The target was an ArsR family transcriptional regulator from Candidatus Bathyarchaeota, and the sequence used may represent a single domain of the protein. The site comprised several helices and the flexible-looking, glutamate-rich stretch at the N-terminus. The binder was a nanobody, numbered here sequentially along its chain. All structures and binding outcomes were computed predictions, not laboratory measurements.

Target sequence: MESEHEPGQLEELFGSRSATARILDFMSVFRDYDYNKQDIAENSDVSPRHTATAINKLEKLEIIKKTRTVGVSQMYKFNSENPAAMLLAKFVHELATQECTKLANQEPTNQKIQSLHN

Starting nanobody: QVQLVESGGGLVQPGGSLRLSCVASGFTIFGYLLNWFRQAPGKEREFVAGVYTYYHVTYYADSVKGRFTVSRDDAKNTVYLQMNSLKPEDTGVYYCKRQRRSSGDVLWGQGTQVTVSS

The predicted pose of the binder on its target:
């Protein structure tokens, strides 16, 4: 089974490979769980150093929060209780909705698209 | 073998309901736009409704808002179209389409016939 994943809305807006944008996109989408730094880095495709820097910034802004310690690992979660964080999540969702609606309404008249048959 | 297979079409009276299924094979639906289109006799194919599975963003043509609902079951790799309050103008062949946000690379299913008639 193959899957291809494209940059999220925040990465599109703020810059290709932006560590903060990738981490915000990941954590705002998957906000029901907490994660350690390694989990965040892996799921966002961001280096450990850039992940640590982004986490510090986002925590200072209370967009993400510390939750618990598991062994020696600090866990972090998107701060759904912060109205600014939730407005960011809604902003991302609205951008995605608008883009998808535009793409769907721009159905090509080109006949190159075919059904795949084996 | 990458394909989409629609099912669930049939003959239904005005005001009735149908649920269409679009089963994906050879790829995972997560991360794609999965859109429903329809083509009535003598008309061009038109967008109906869709979902962007990364953000779980659903979007609808004005003509079906409030009557149709898109949902998904990732475990079954399937997208659904729940069609309520069906009207004769909803008659047509319904197609499932996979696409990426940034690519013209699209995949169509073979379609399923929906007929709304008294």

In the starting model, CDR2 lay against the target's helices, while CDR3 met the target's E4, E6, P7 and E99. Each variant was compared with the parent, meaning the best design up to that point. Mutations were always in the nanobody.

V106L, in CDR3, was predicted to leave binding about the same. The valine had no stable contact with the target, and the longer leucine only grazed the target's E107, suggesting a peripheral position. The parent was retained.

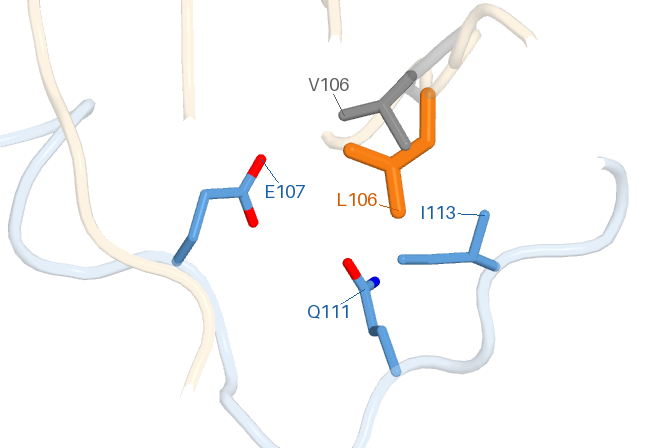
V106L near the target's E107, Q111 and I113, with the old side chain in gray, the new one in orange and target residues in blue. Each close-up shows one of several predicted models, with close polar atoms joined by dashes; the description keeps to bonds found in a majority of the models.

T28S in CDR1 together with Y55V in CDR2 was predicted to weaken binding, and the pair was dropped. Binder T28 had barely reached the target, but Y55 had packed against the target's Q9, D25, V29, V92 and A96, with hydrogen bonds to D25 and the Q9 backbone. In a shifted pose, valine packed only on target H93 and A96. Its shorter reach was the likelier cause, although the two mutations were not separated.

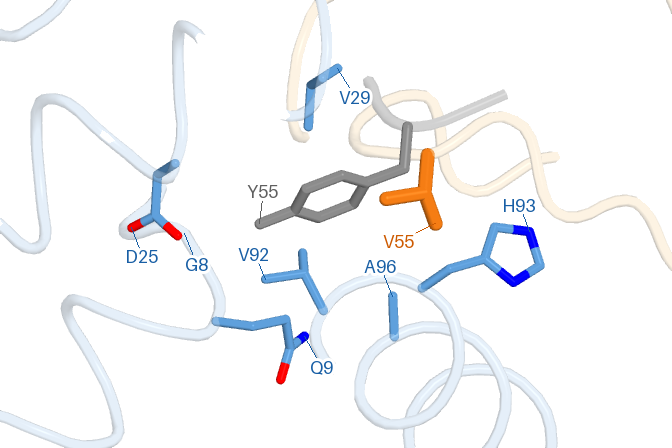
Y55V with the target's Q9, D25, V29, V92, H93 and A96.

Y55F alone made no appreciable difference to predicted binding and was not adopted. Removing the hydroxyl cost both hydrogen bonds, but the pose adjusted and the ring packed against the target's V29, H93 and A96. Aromatic packing therefore seemed to matter more here than the polar bonds.

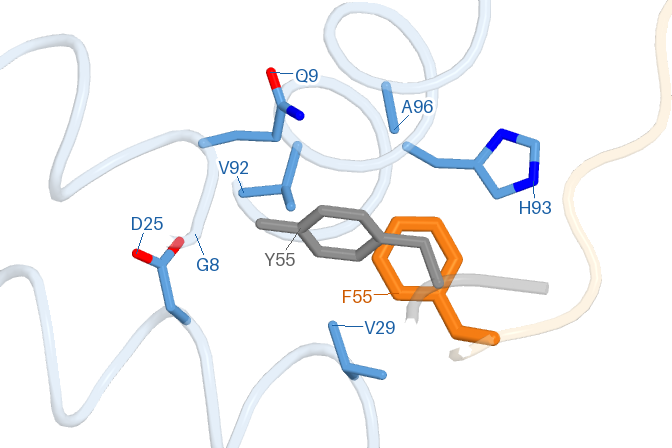
Y55F with the target's Q9, D25, V29, H93 and A96.

A large loss of binding was predicted for Y55N, which was discarded. No reliable pose emerged. A small polar amide probably could not replace a ring spanning the target's V29, V92 and A96.

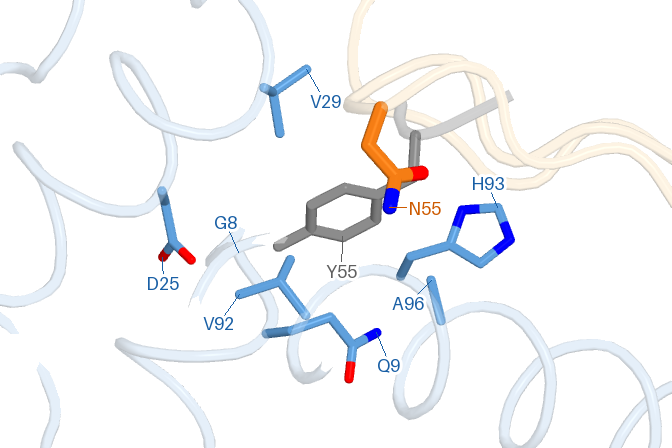
Y55N with the target's Q9, D25, V29, V92 and A96.

Combining Y59H in CDR2 with S103N in CDR3 was predicted to weaken binding severely, leaving the parent in place. Binder Y59 had rested on the target's C100 and A104, whereas S103 had no steady contact. A more polar ring may have suited that nonpolar patch poorly, but the variant gave no dependable pose and neither mutation was tested alone.

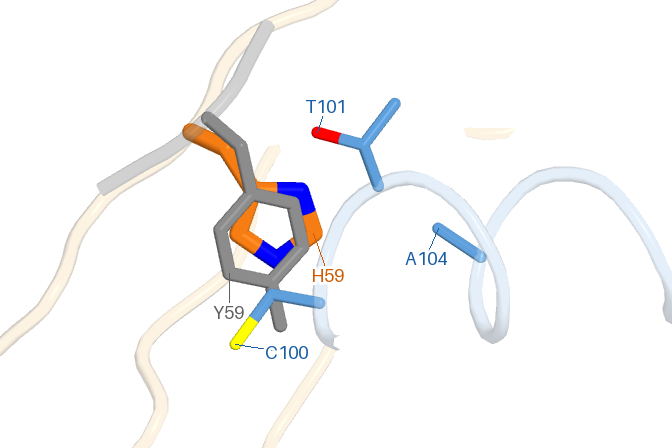
Y59H with the target's C100, T101 and A104.

S102L, in CDR3, was predicted to strengthen binding and became the new parent. Leucine gave up the serine's side-chain hydrogen bond to the target's E6, kept the backbone one, and packed against E6, P7 and E12. As the pose shifted, binder S103 gained a backbone hydrogen bond to E6, while binder R100 lost its salt bridge to that residue and Y55 its packing on target D25. The gain plausibly came from covering the proline and the aliphatic parts of the glutamates.

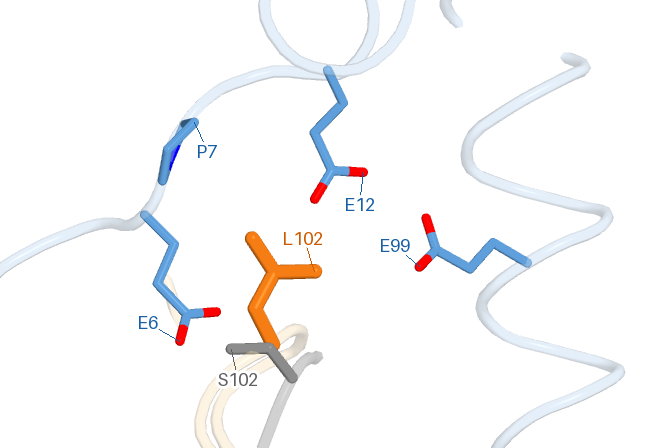
S102L with the target's E6, P7, E12 and E99.

With F30M in CDR1 and R100K in CDR3, predicted binding was essentially unchanged, and neither was kept. Methionine lost the packing that the binder's F30 had made on the target's F30, but binder Y54 took up contact with that ring. Lysine preserved the positive charge and the packing on target E4 and E6, though not the hydrogen bond to the E4 backbone.

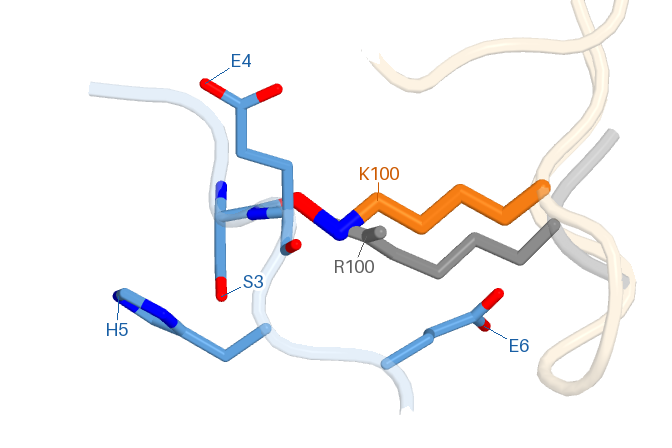
R100K with the target's S3, E4, H5 and E6.

L33I in CDR1 plus H56N in CDR2 was predicted to have little effect on binding, so the parent stood. Isoleucine packed on the target's C100 as leucine had, and asparagine, like histidine, only brushed the target's H93.

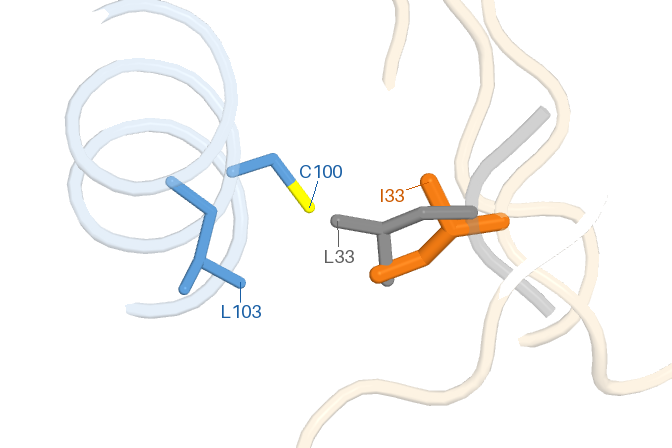
L33I with the target's C100 and L103.

G31N in CDR1 with Y52E in CDR2 was predicted to strengthen binding, and both were carried forward. Binder position 31 had no steady contact before or after, and E52 packed on the target's C100 as the tyrosine had. The pose shifted, however, bringing binder Y54 onto target F30, Y55 back onto D25 and V57 onto C100. The benefit may have been an indirect reseating of CDR2, and it could not be assigned to either mutation.

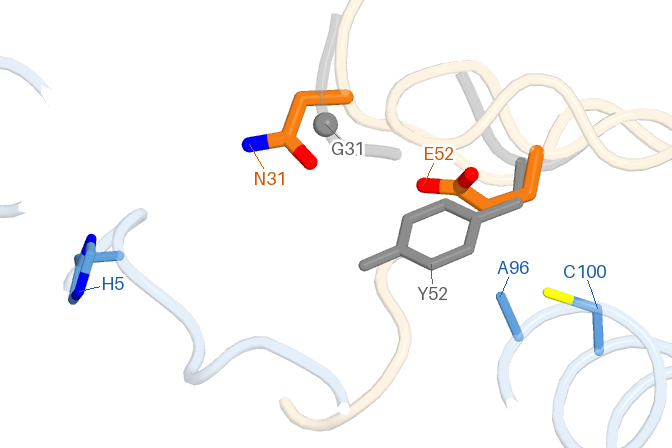
Y52E and G31N with the target's H5, A96 and C100.

Predicted binding weakened sharply with N35M in CDR1 and R101H in CDR3, and the variant was set aside. It had no credible pose. Binder N35 had only skimmed the target's A104, but R101 had formed a salt bridge with target E99 and hydrogen bonds to E6 and the P7 backbone. Histidine, shorter and mostly uncharged, would be unlikely to maintain that network, though the methionine may also have contributed.

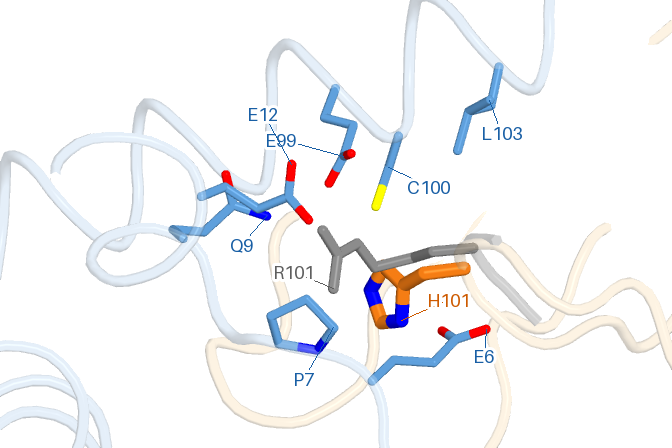
R101H, overlaid on the parent's pose, with the target's E6, P7, E12 and E99.

The CDR2 pair Y54G and Y59A was predicted to weaken binding greatly and was rejected. It removed one ring from the target's V29 and F30 and another from its C100 and A104. Stripping both nonpolar contacts at once could explain why no convincing complex was modelled.

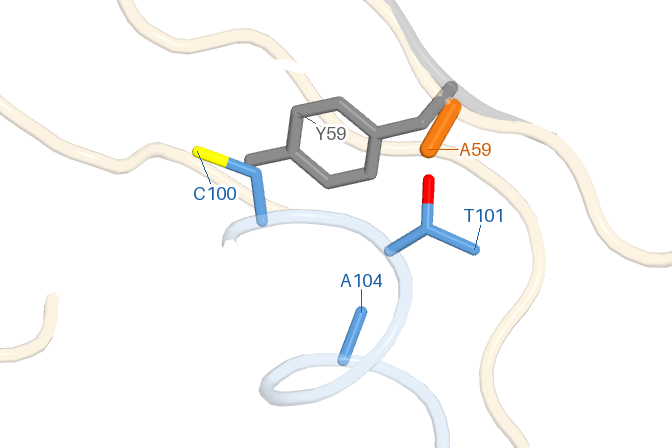
Y59A, overlaid on the parent's pose, with the target's C100, T101 and A104.

For Y55H with R101Y, the prediction was much weaker binding, and the parent was unchanged. The pose was too uncertain to interpret. The variant put a smaller, more polar ring against the target's V29, V92 and A96 and removed the charge that paired with target E99, either of which could have been costly.

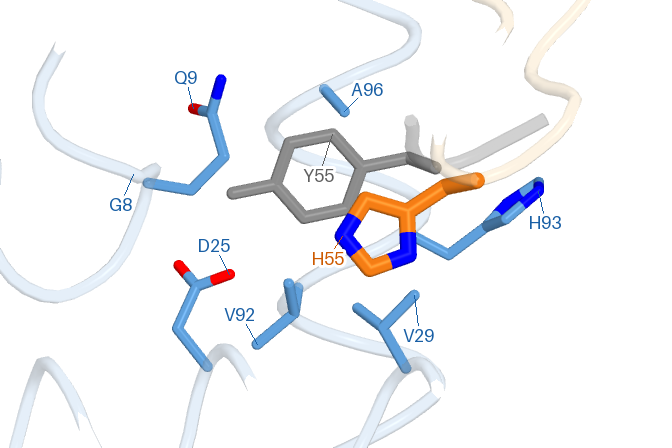
Y55H, overlaid on the parent's pose, with the target's Q9, D25, V29, V92 and A96.

T53L, in CDR2, was predicted to weaken binding and was not retained. Neither side chain made steady contact with the target. The pose moved and binder S103 gained a hydrogen bond to target E6, so the contacts did not explain the loss.

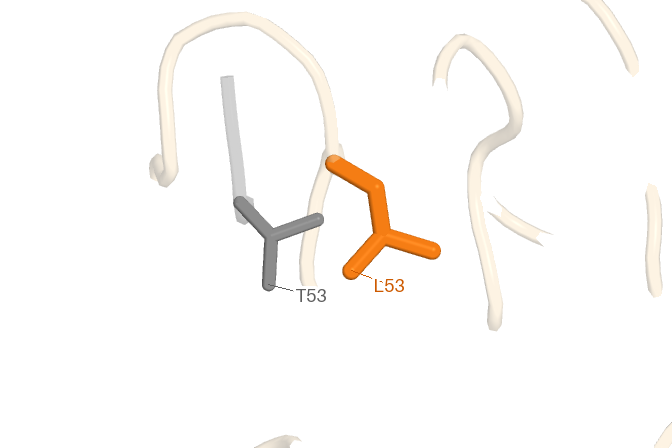
T53L, with no target residue close enough to be drawn.

On its own, Y54L was predicted to weaken binding markedly, and it too was dropped. The tyrosine had packed on the target's V29 and F30, whereas leucine barely reached G8 and V29. The pose shifted and the neighbouring binder Y55 lost its packing on target D25. Hydrophobicity alone appeared insufficient at a position that probably needed the breadth of a ring.

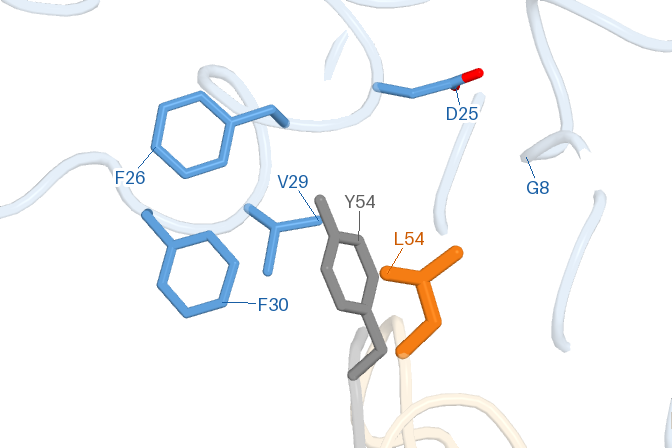
Y54L with the target's G8, D25, F26, V29 and F30.

Y54S combined with R101K brought a steep fall in predicted binding and went no further. No trustworthy pose was obtained. Serine could hardly cover the target's V29 and F30, and lysine kept the charge but lacked arginine's branched set of hydrogen-bond donors. Because Y54L alone had been so damaging, the cost of the lysine remained unknown.

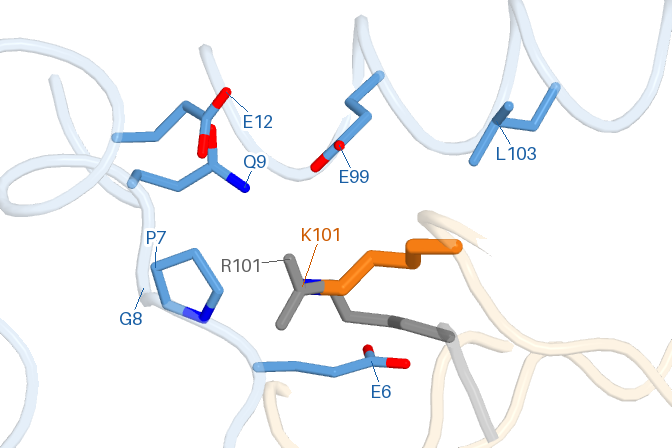
R101K with the target's E6, P7, Q9, E12 and E99.

Y54A with Y59N was predicted to weaken binding drastically, and the parent was kept. The nanobody could not be placed with confidence. Small side chains again replaced the rings that had covered the target's V29, F30, C100 and A104, consistent with a need for nonpolar bulk in CDR2.

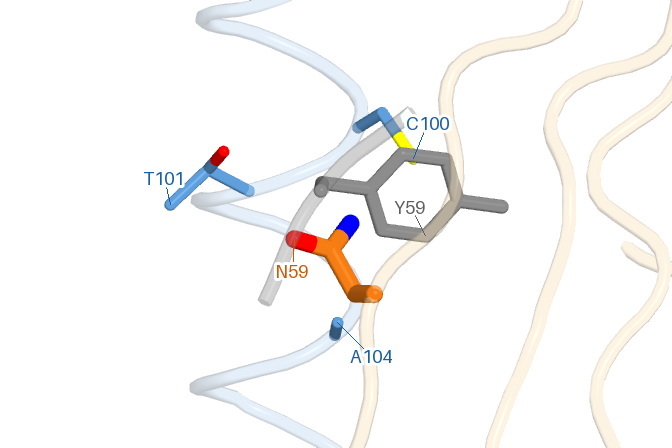
Y59N with the target's C100, T101 and A104.

Pairing H56N with Y59L, both in CDR2, was predicted to strengthen binding and produced a new parent. Binder position 56 lost a backbone hydrogen bond to the target's H93, and L59 kept the packing on target C100 but not on A104. Meanwhile, binder Y54 gained a hydrogen bond to target D25. A compact nonpolar residue at 59 may have let the loop settle more favorably. H56N had been part of a neutral pair earlier, which hinted at Y59L as the cause without isolating it.

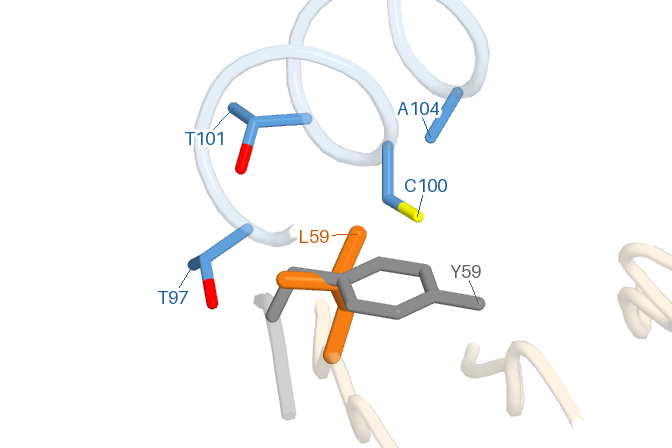
Y59L with the target's T97, C100, T101 and A104.

N31Y with Y55W was predicted to weaken binding substantially and was not carried forward. Binder N31 had grazed the target's H5, and Y31 made no steady contact. Tryptophan packed on target G8, Q9 and A96 and made a backbone hydrogen bond to H93, but it lost V29, V92, D25 and both of the tyrosine's hydrogen bonds. The larger ring may have fitted poorly, although an effect of N31Y could not be excluded.

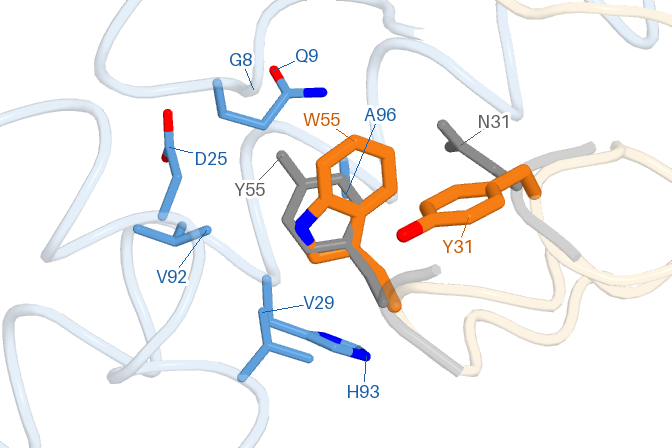
Y55W and N31Y with the target's G8, Q9, D25, V29, V92, H93 and A96.

Weaker binding was predicted for K97Y with R101Q, both in CDR3, and the parent was retained. Binder position 97 went from no steady contact to a glancing one with the target's P108. Glutamine only brushed target E6, E99 and nearby residues, losing the arginine's salt bridge and hydrogen bonds, and binder Y55 lost its hold on target D25. The missing arginine was the more likely cause, though it was not changed alone.

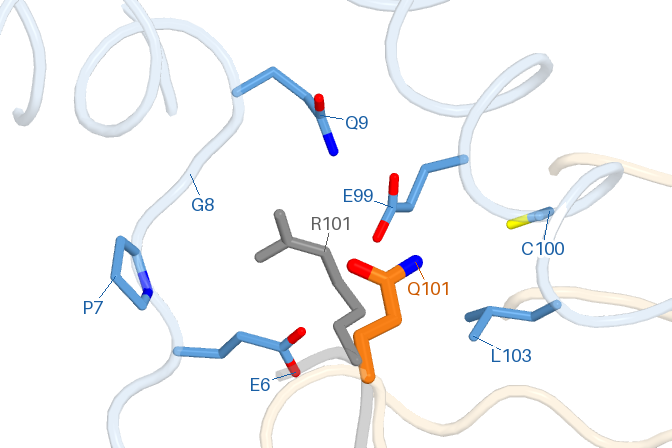
R101Q with the target's E6, P7, Q9, E99, C100 and L103.

The best design overall carried G31N, Y52E, H56N, Y59L and S102L. It was predicted to bind far more strongly than the starting nanobody, and its interface was modelled with confidence.

Final nanobody: QVQLVESGGGLVQPGGSLRLSCVASGFTIFNYLLNWFRQAPGKEREFVAGVETYYNVTLYADSVKGRFTVSRDDAKNTVYLQMNSLKPEDTGVYYCKRQRRLSGDVLWGQGTQVTVSS

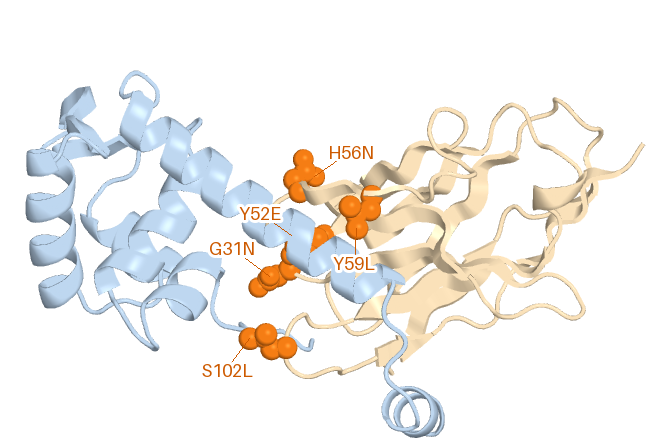
The whole final complex, with the target in pale blue, the binder in pale orange and the side chains that differ from the start as orange spheres.

Taken together, the predictions favored two adjacent aromatic rings in CDR2: tyrosine at binder position 54, against the target's D25, V29 and F30, and tyrosine or phenylalanine at 55, against its V29 and A96. Binder L33, V57 and L59 supplied nonpolar packing around the target's C100. In CDR3, the models favored leucine at 102 over the target's E6 and P7, with backbone hydrogen bonds from positions 101 to 103 gripping E6. Arginine at 101, paired with target E99, also appeared worth preserving, although it was only ever replaced alongside another mutation. The predictions argued against leucine or small residues at 54, against asparagine at 55 and against leucine at the non-contacting position 53. With less certainty, because they came from paired mutations, they also disfavored valine, histidine or tryptophan at 55 and polar or very small residues at 59.